# Minibinder design against bacterioferritin

The binder covers a mostly helical surface of bacterioferritin, an iron-storage protein, here from Bacteroidota. A stretch rich in leucine and methionine lies between a loop at one end and a group of glutamate, tyrosine and histidine side chains at the other. The 89-residue minibinder lays its first helix along this surface.

Target sequence: MKGYEDLINVLNSILADELNAINQYLVHSEMCENWGYAQLYLAIHGQAMDEMHHSDWLMERNNFIERAPKVSKLIPVTTLKSIAEIIAEDIDVNINAVNSYNNTIKLANEIYDQVTDELLAIIAKTDEDYEAWNQIQSSQLKQINKENYMMNQALN

Starting binder sequence: DMTTLEYLRAELNILKIYGQIREAVRKEAKKYGVSKSELKSLEGTITLGATEEEVEAAKKKLEKKYPKLDIDLKLDKDGNVEYSIEKKK

Computed backbone of the complex, before any changes:
């Protein structure tokens, strides 16, 4: 009973975090598009679309959350920032998401909820891949001349 | 009296409508080599189980984003979102 209730509460928190991540990625993708960086736009917008799919899957699995209190509004995303700051913020989202999924997998495993365990593992792998991609961008911004990095990101 | 799941589903639907229409506007503007604010016309359908309240909320976000476009969203009986977008006169 307690372990199942804990899992429900964490899944509600994860869903709220997913919606905040989707909104952040949509804003960041638009910023990159407005700057003319088509490759960054495509990558970040794709992350937003994938997170929408993940949210659908979680909501279908988590159909039993109906009793939880309302979640507050989406967290505002600021737009006065650099590409390096966008990448750093998205890395933070990836790291926090992976940690949350791994901790929630432990809870699902403790109560023998194998279906939730497997679903979260699939989603966590996707967020690990996004973190790896964002870390590569961060590293390239530090190692490569910024103008050459940005020119490459503007290629269609 | 809305449950957490109902709230999260509504927000997700709003974000889906917003994100997909932004993508469509970008693609259409790029296809014709025009700015997004000069888009002549764009129509499409989003397969989604949306409500009228969710569609209206998404429309408000889109109007704020694209003040120079007329954005018409219609919900069919199956919950699909039909959109028609054109430059304001």

All structures and binding effects described here are computed predictions, not experimental measurements. Each design is compared with the parent sequence, the best one found up to that point.

## Design 1: R9→Y

With R9→Y, predicted affinity for the target falls. On the first helix, binder R9 forms a salt bridge with target D56 and rests against target M59. Tyrosine keeps the methionine contact but cannot pair charges. Binder L5 also leaves target M59, and binder E23 loses its hydrogen bond to target H45, so the cause may extend beyond the salt bridge.

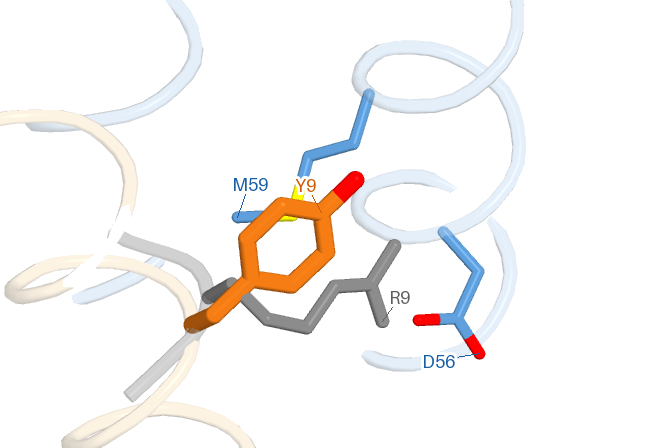
R9→Y, with the old side chain in gray, the new one in orange, and target D56 and M59 in blue. Only one of the repeated predictions is pictured each time, with dashes for its possible hydrogen bonds; the description keeps to bonds found in a majority of the models.

## Design 2: R9→W, L12→I, K16→N, R22→M

After R9→W, L12→I, K16→N and R22→M, the binder is expected to lose much of its affinity. In the parent sequence, these first-helix residues supply salt bridges to target D56, packing around target M52 and M59, and hydrogen bonds to target L26 and S29. The variant cannot be placed reliably, so no single change can be blamed.

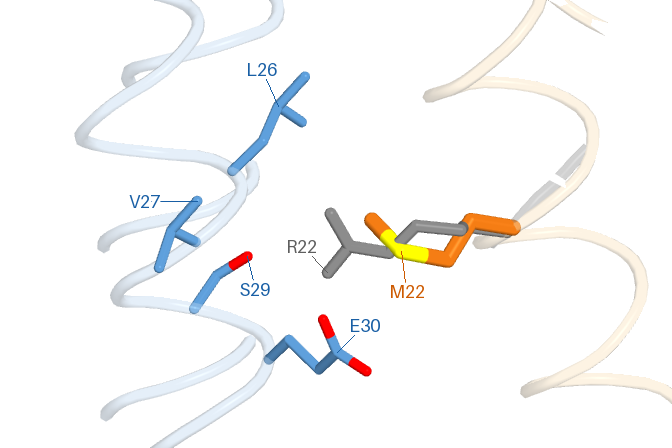
R22→M overlaid on the parent pose, near target L26, S29 and E30.

## Design 3: R22→S

Introduced into the parent sequence, R22→S produces a predicted gain in binding and is carried forward. Binder R22 hydrogen-bonds to target S29 and the backbone of target L26, and lies against target L26 and E30. Serine makes no lasting contact, and the links from binder R9 to target D56 and from binder E23 to target H45 lose their polar bonds. These contacts do not explain the gain.

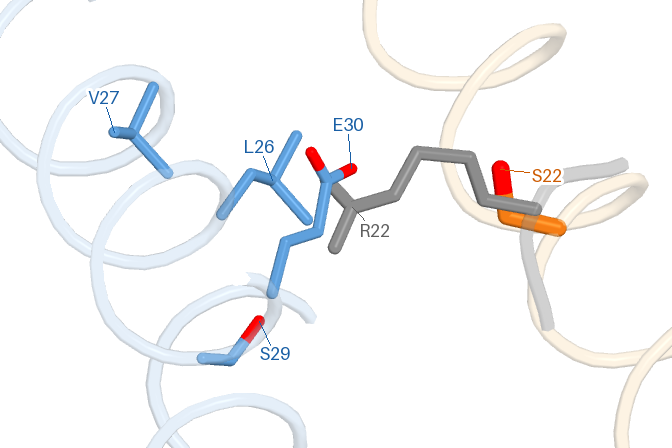
R22→S beside target L26, V27, S29 and E30.

## Design 4: L5→E, Y7→E, I21→H, K31→A

For L5→E, Y7→E, I21→H and K31→A, the modelled consequence is a large loss of binding. Binder L5 ordinarily covers target M59, and binder Y7 meets the target loop at V71 and S72; the other two positions have no stable partner. Placing charges against nonpolar surface is a plausible cause, but the variant has no dependable pose to confirm it.

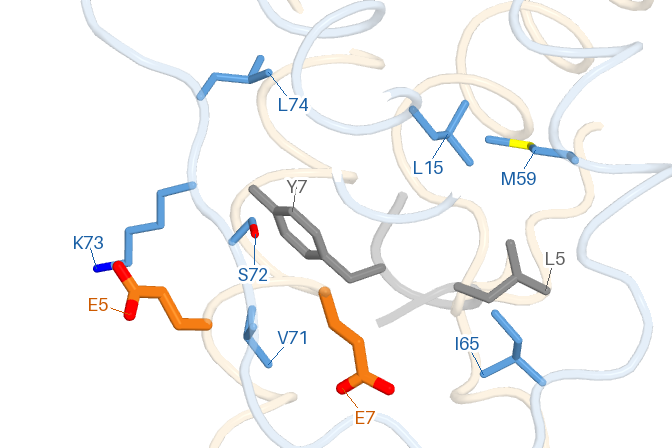
L5→E and Y7→E overlaid on the parent pose, near target M59, V71 and S72.

## Design 5: L12→Q

With L12→Q, computed affinity falls sharply. Binder L12 sits among target L19, M52, S55 and M59. Glutamine still touches target L19 and M59 and adds hydrogen bonds to target S55 and D56, but gives up target M52. The new bonds probably cannot repay the cost of burying a polar amide in this largely hydrophobic patch.

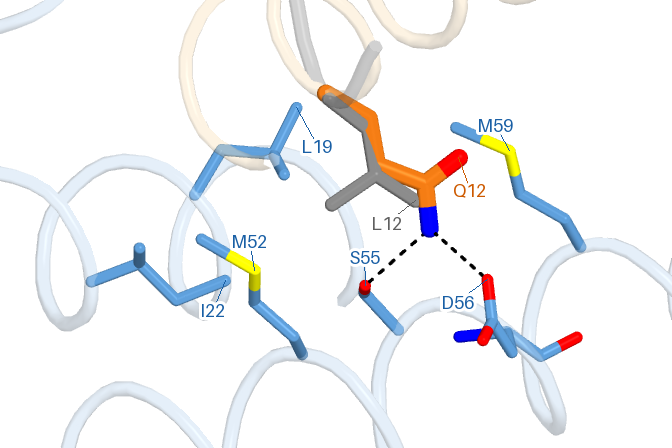
L12→Q among target L19, M52, S55, D56 and M59.

## Design 6: E11→I, L12→M, G19→K, E23→R

After E11→I, L12→M, G19→K and E23→R, predicted affinity is far below that of the parent sequence. The binder adopts a different pose: its M12 lies on target L26, M49 and M52, its K19 pairs with target E30 and E33, and its position 23 leaves target H45. Binder I11 only grazes target L26. The new salt bridges apparently do not make up for the displaced packing.

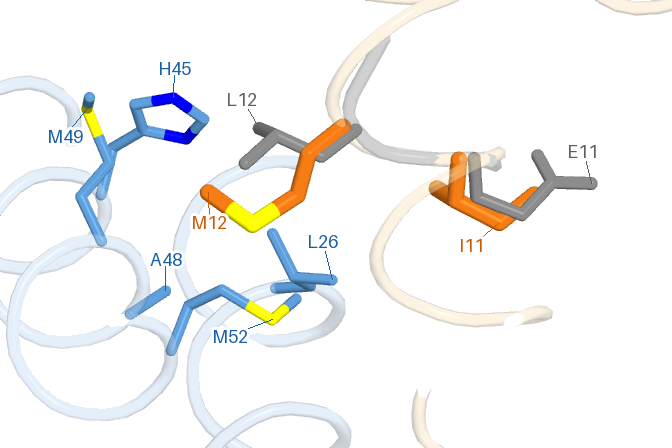
L12→M and E11→I near target L26, M49 and M52, with the parent binder overlaid on the variant's pose.

## Design 7: L15→F

Introduced into the parent sequence, L15→F makes essentially no difference to predicted binding and is not kept. Binder L15 contacts target I22, while the larger ring also reaches target L19, N23, L26 and L74. There seems to be room for either hydrophobic side chain.

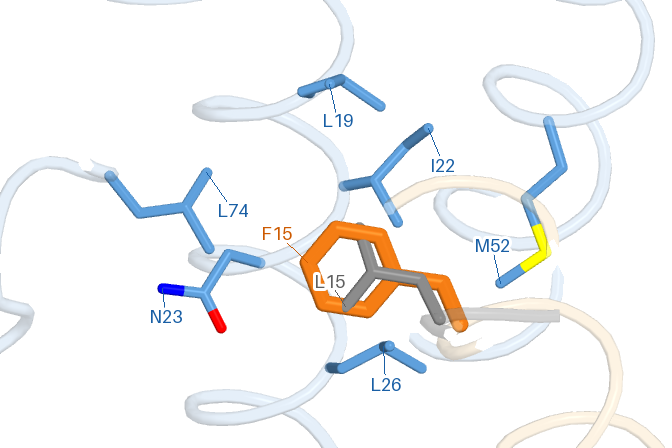
L15→F among target L19, I22, N23, L26 and L74.

## Design 8: L8→K, R9→L, E11→D, L12→V

The computed result of L8→K, R9→L, E11→D and L12→V is much weaker binding. The pose shifts, and binder position 8 trades target L15, A16 and L19 for target V71. Binder V12 retains only target L19, and binder L9 and D11 have no steady partners. A charge at position 8 and a shorter side chain at 12 probably undermine the hydrophobic contact, though neither is tested alone.

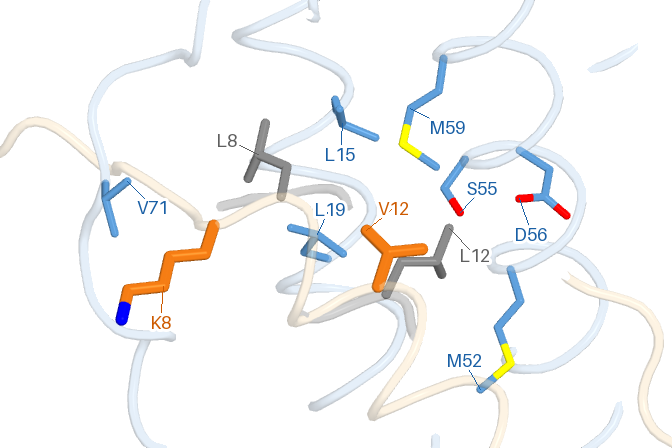
L12→V and L8→K near target L15, L19, M59 and V71.

## Design 9: E23→K

With E23→K, predicted affinity stays about where it was, and the parent sequence stands. Both side chains lean on target H45, which in the variant also hydrogen-bonds to the backbone of binder G19. Tolerance of the reversal suggests that charge matters little here.

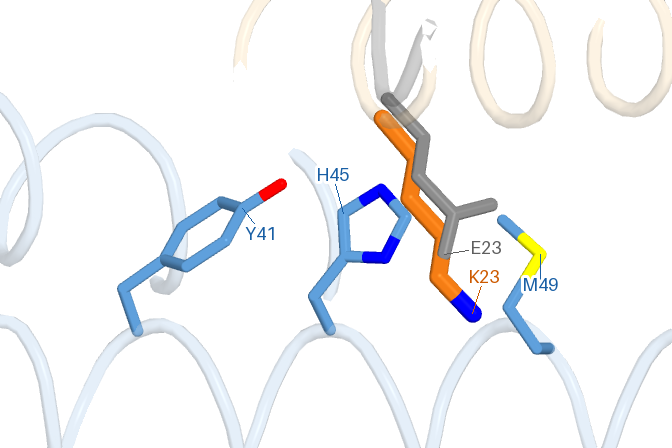
E23→K beside target Y41, H45 and M49.

## Design 10: T3→A, Y7→L, L8→M, L12→N

After T3→A, Y7→L, L8→M and L12→N, the binder is expected to lose affinity. Binder position 7 lets go of the target loop, although binder A3 and M8 now reach it at V71. Binder N12 hydrogen-bonds to target D56 and the backbone of target M52. As in design 5, an amide replaces leucine in a hydrophobic patch, which may contribute to the loss.

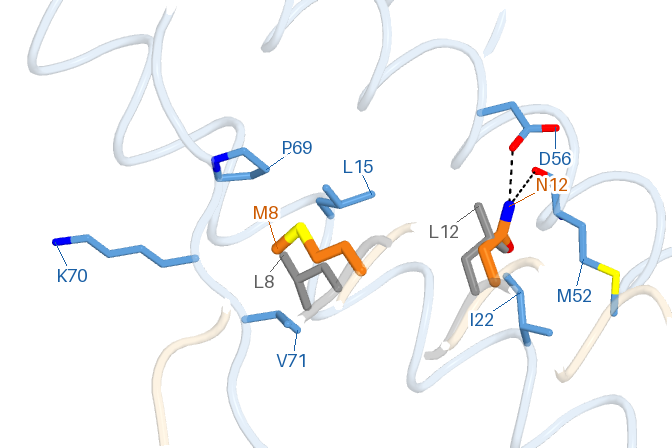
L8→M and L12→N near target L15, M52, D56 and V71.

## Design 11: G19→E

Introduced into the parent sequence, G19→E produces a loss in modelled binding. Binder G19 only brushes the target, whereas glutamate presses on target L26, M49 and M52 and hydrogen-bonds to target H45. Binder E23 moves from target H45 to Y41. Crowding a carboxylate against nonpolar side chains may cost more than the added contacts return.

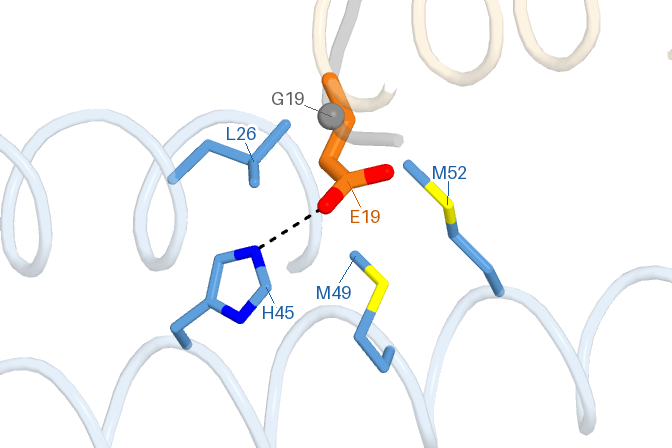
G19→E among target L26, H45, M49 and M52.

## Design 12: Y7→D, L8→M, E11→A, R26→L

For Y7→D, L8→M, E11→A and R26→L, the predicted consequence is weaker binding. Binder D7 lacks tyrosine's hold on target V71 and S72, and binder L26 still lies against target E33 and Y41 but cannot form arginine's salt bridge. Either loss could matter. Binder M8 keeps target L15 and L19, and binder position 11 has little contact to lose.

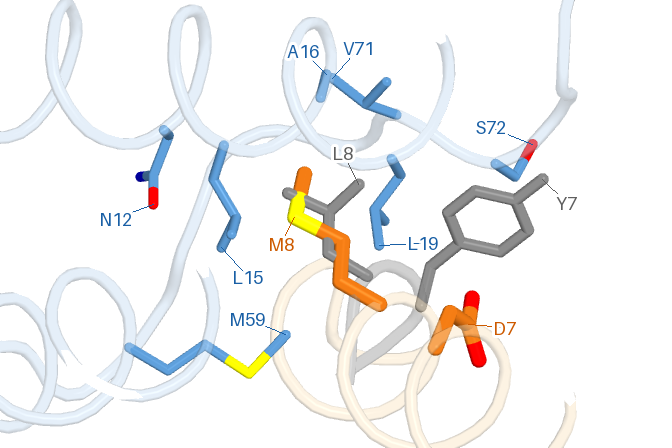
L8→M and Y7→D near target L15, L19, V71 and S72.

## Design 13: R26→E

With R26→E, computed affinity falls. Packing on target E33 and Y41 persists, but the salt bridge to target E33 gives way to neighboring negative charges. This suggests that the position's positive charge is useful.

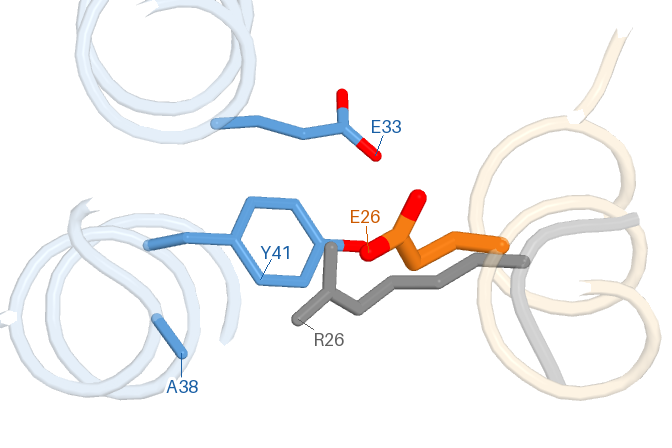
R26→E beside target E33, A38 and Y41.

## Design 14: K30→R, E43→T, K61→R, K65→L

After K30→R, E43→T, K61→R and K65→L, the binder shows a predicted gain in affinity, and all four changes join the parent sequence. Binder R30, on the first helix, hydrogen-bonds to target N156, and binder R61, on the second, to target N23; the shorter lysines make little or no contact. Binder L65 keeps the packing on target E30 without the salt bridge, while binder T43, on a strand, has no stable partner.

Elsewhere, binder Y18 settles onto target L26 and binder Y7 releases target S72. The new hydrogen bonds may help, but the gain cannot be assigned to one change.

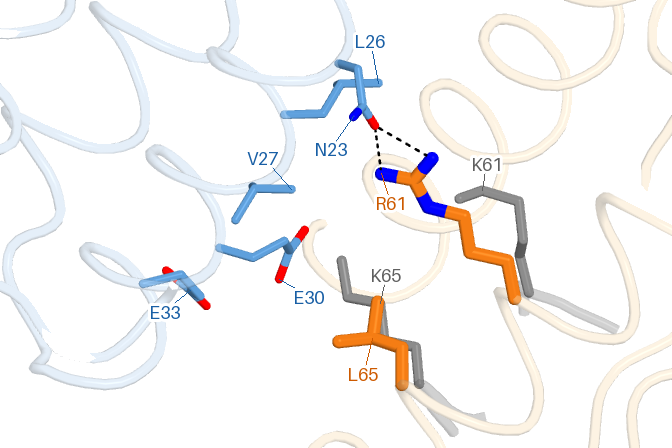
K65→L and K61→R near target N23, L26, V27 and E30.

## Design 15: Y66→F

Introduced into the parent sequence, Y66→F leaves predicted binding about level and is not kept. This binder loop position has no lasting target contact with or without its hydroxyl. Binder K36 stops packing on target E33, at no evident cost.

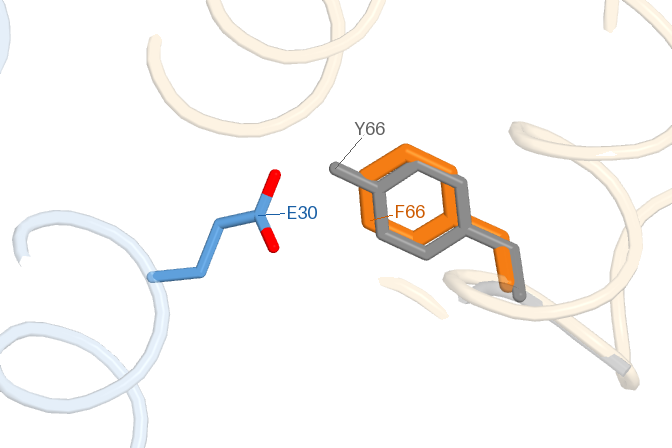
Y66→F shown with target E30.

## Design 16: L15→F

In the updated parent sequence, L15→F again has no clear effect on computed binding, so leucine stays. It already touches target L19, I22, N23 and L26, and phenylalanine adds only target L74. Leucine appears large enough for this patch.

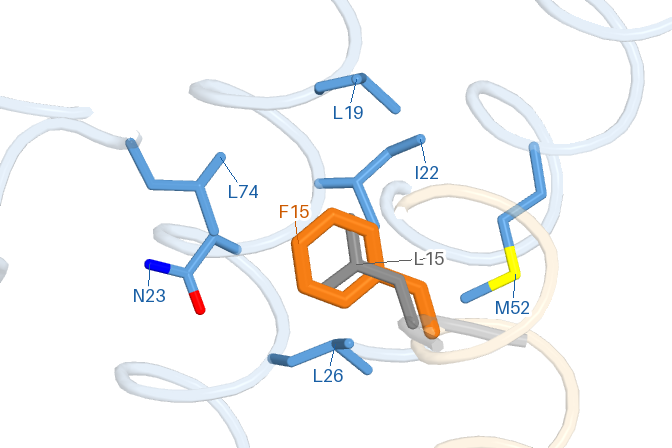
L15→F beside target L19, I22, N23, L26 and L74.

## Design 17: T3→L, E11→H, S22→K, R30→T

With T3→L, E11→H, S22→K and R30→T, predicted affinity falls steeply. Binder L3 gains target A16 and K73, binder H11 rests on target L19, and binder K22 engages target S29 and E30, much as the original arginine does. However, the hydrogen bond to target N156 disappears, binder T4 leaves target N12, and binder L15 leaves target L26. These losses or the return of a long basic side chain at position 22 could be responsible.

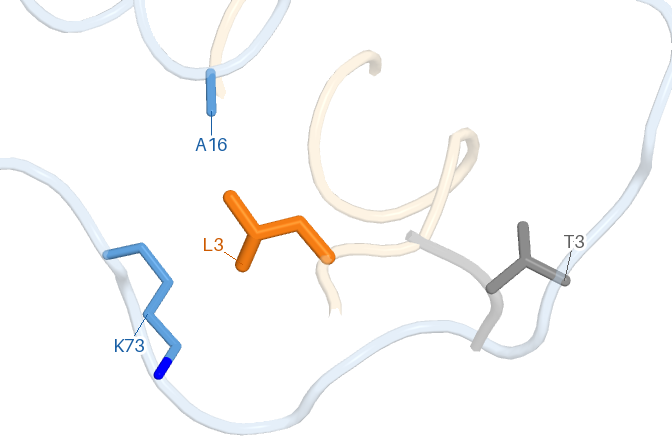
T3→L near target A16 and K73, with the parent binder overlaid on the variant's pose.

## What the predictions favor

The best sequence overall is design 14, which carries R22→S, K30→R, E43→T, K61→R and K65→L. It is predicted to bind far better than the starting binder, with a confidently modelled interface.

Final binder sequence: DMTTLEYLRAELNILKIYGQISEAVRKEARKYGVSKSELKSLTGTITLGATEEEVEAAKKRLEKLYPKLDIDLKLDKDGNVEYSIEKKK

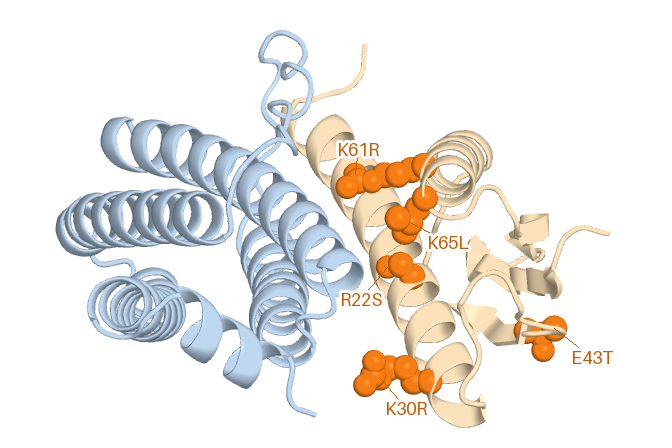
The final complex, with the target in pale blue, the binder in pale orange, and side chains that differ from the start as orange spheres.

The predictions favor a hydrophobic helix face, with binder L8, L12 and L15 covering the target surface around L19, I22, M52 and M59. The evidence is clearest for leucine at position 12, while position 15 accepts leucine or phenylalanine. Binder L5, Y7 and Y18 extend the nonpolar contact.

Around this face, the predictions favor arginine over tyrosine at binder position 9, a positive charge at 26 facing target E33, and serine over arginine at 22. Position 23 takes glutamate or lysine. The best design also pairs binder K16 with target D56, binder R30 and R61 with target asparagines, and binder L65 with target E30, though none of these is tested alone.

The changes to avoid, according to the predictions, are a polar amide at binder position 12, glutamate at 19 or 26, and probably charges at 5, 7 or 8. Extra hydrogen bonds and salt bridges do not appear to compensate for disturbing the hydrophobic face.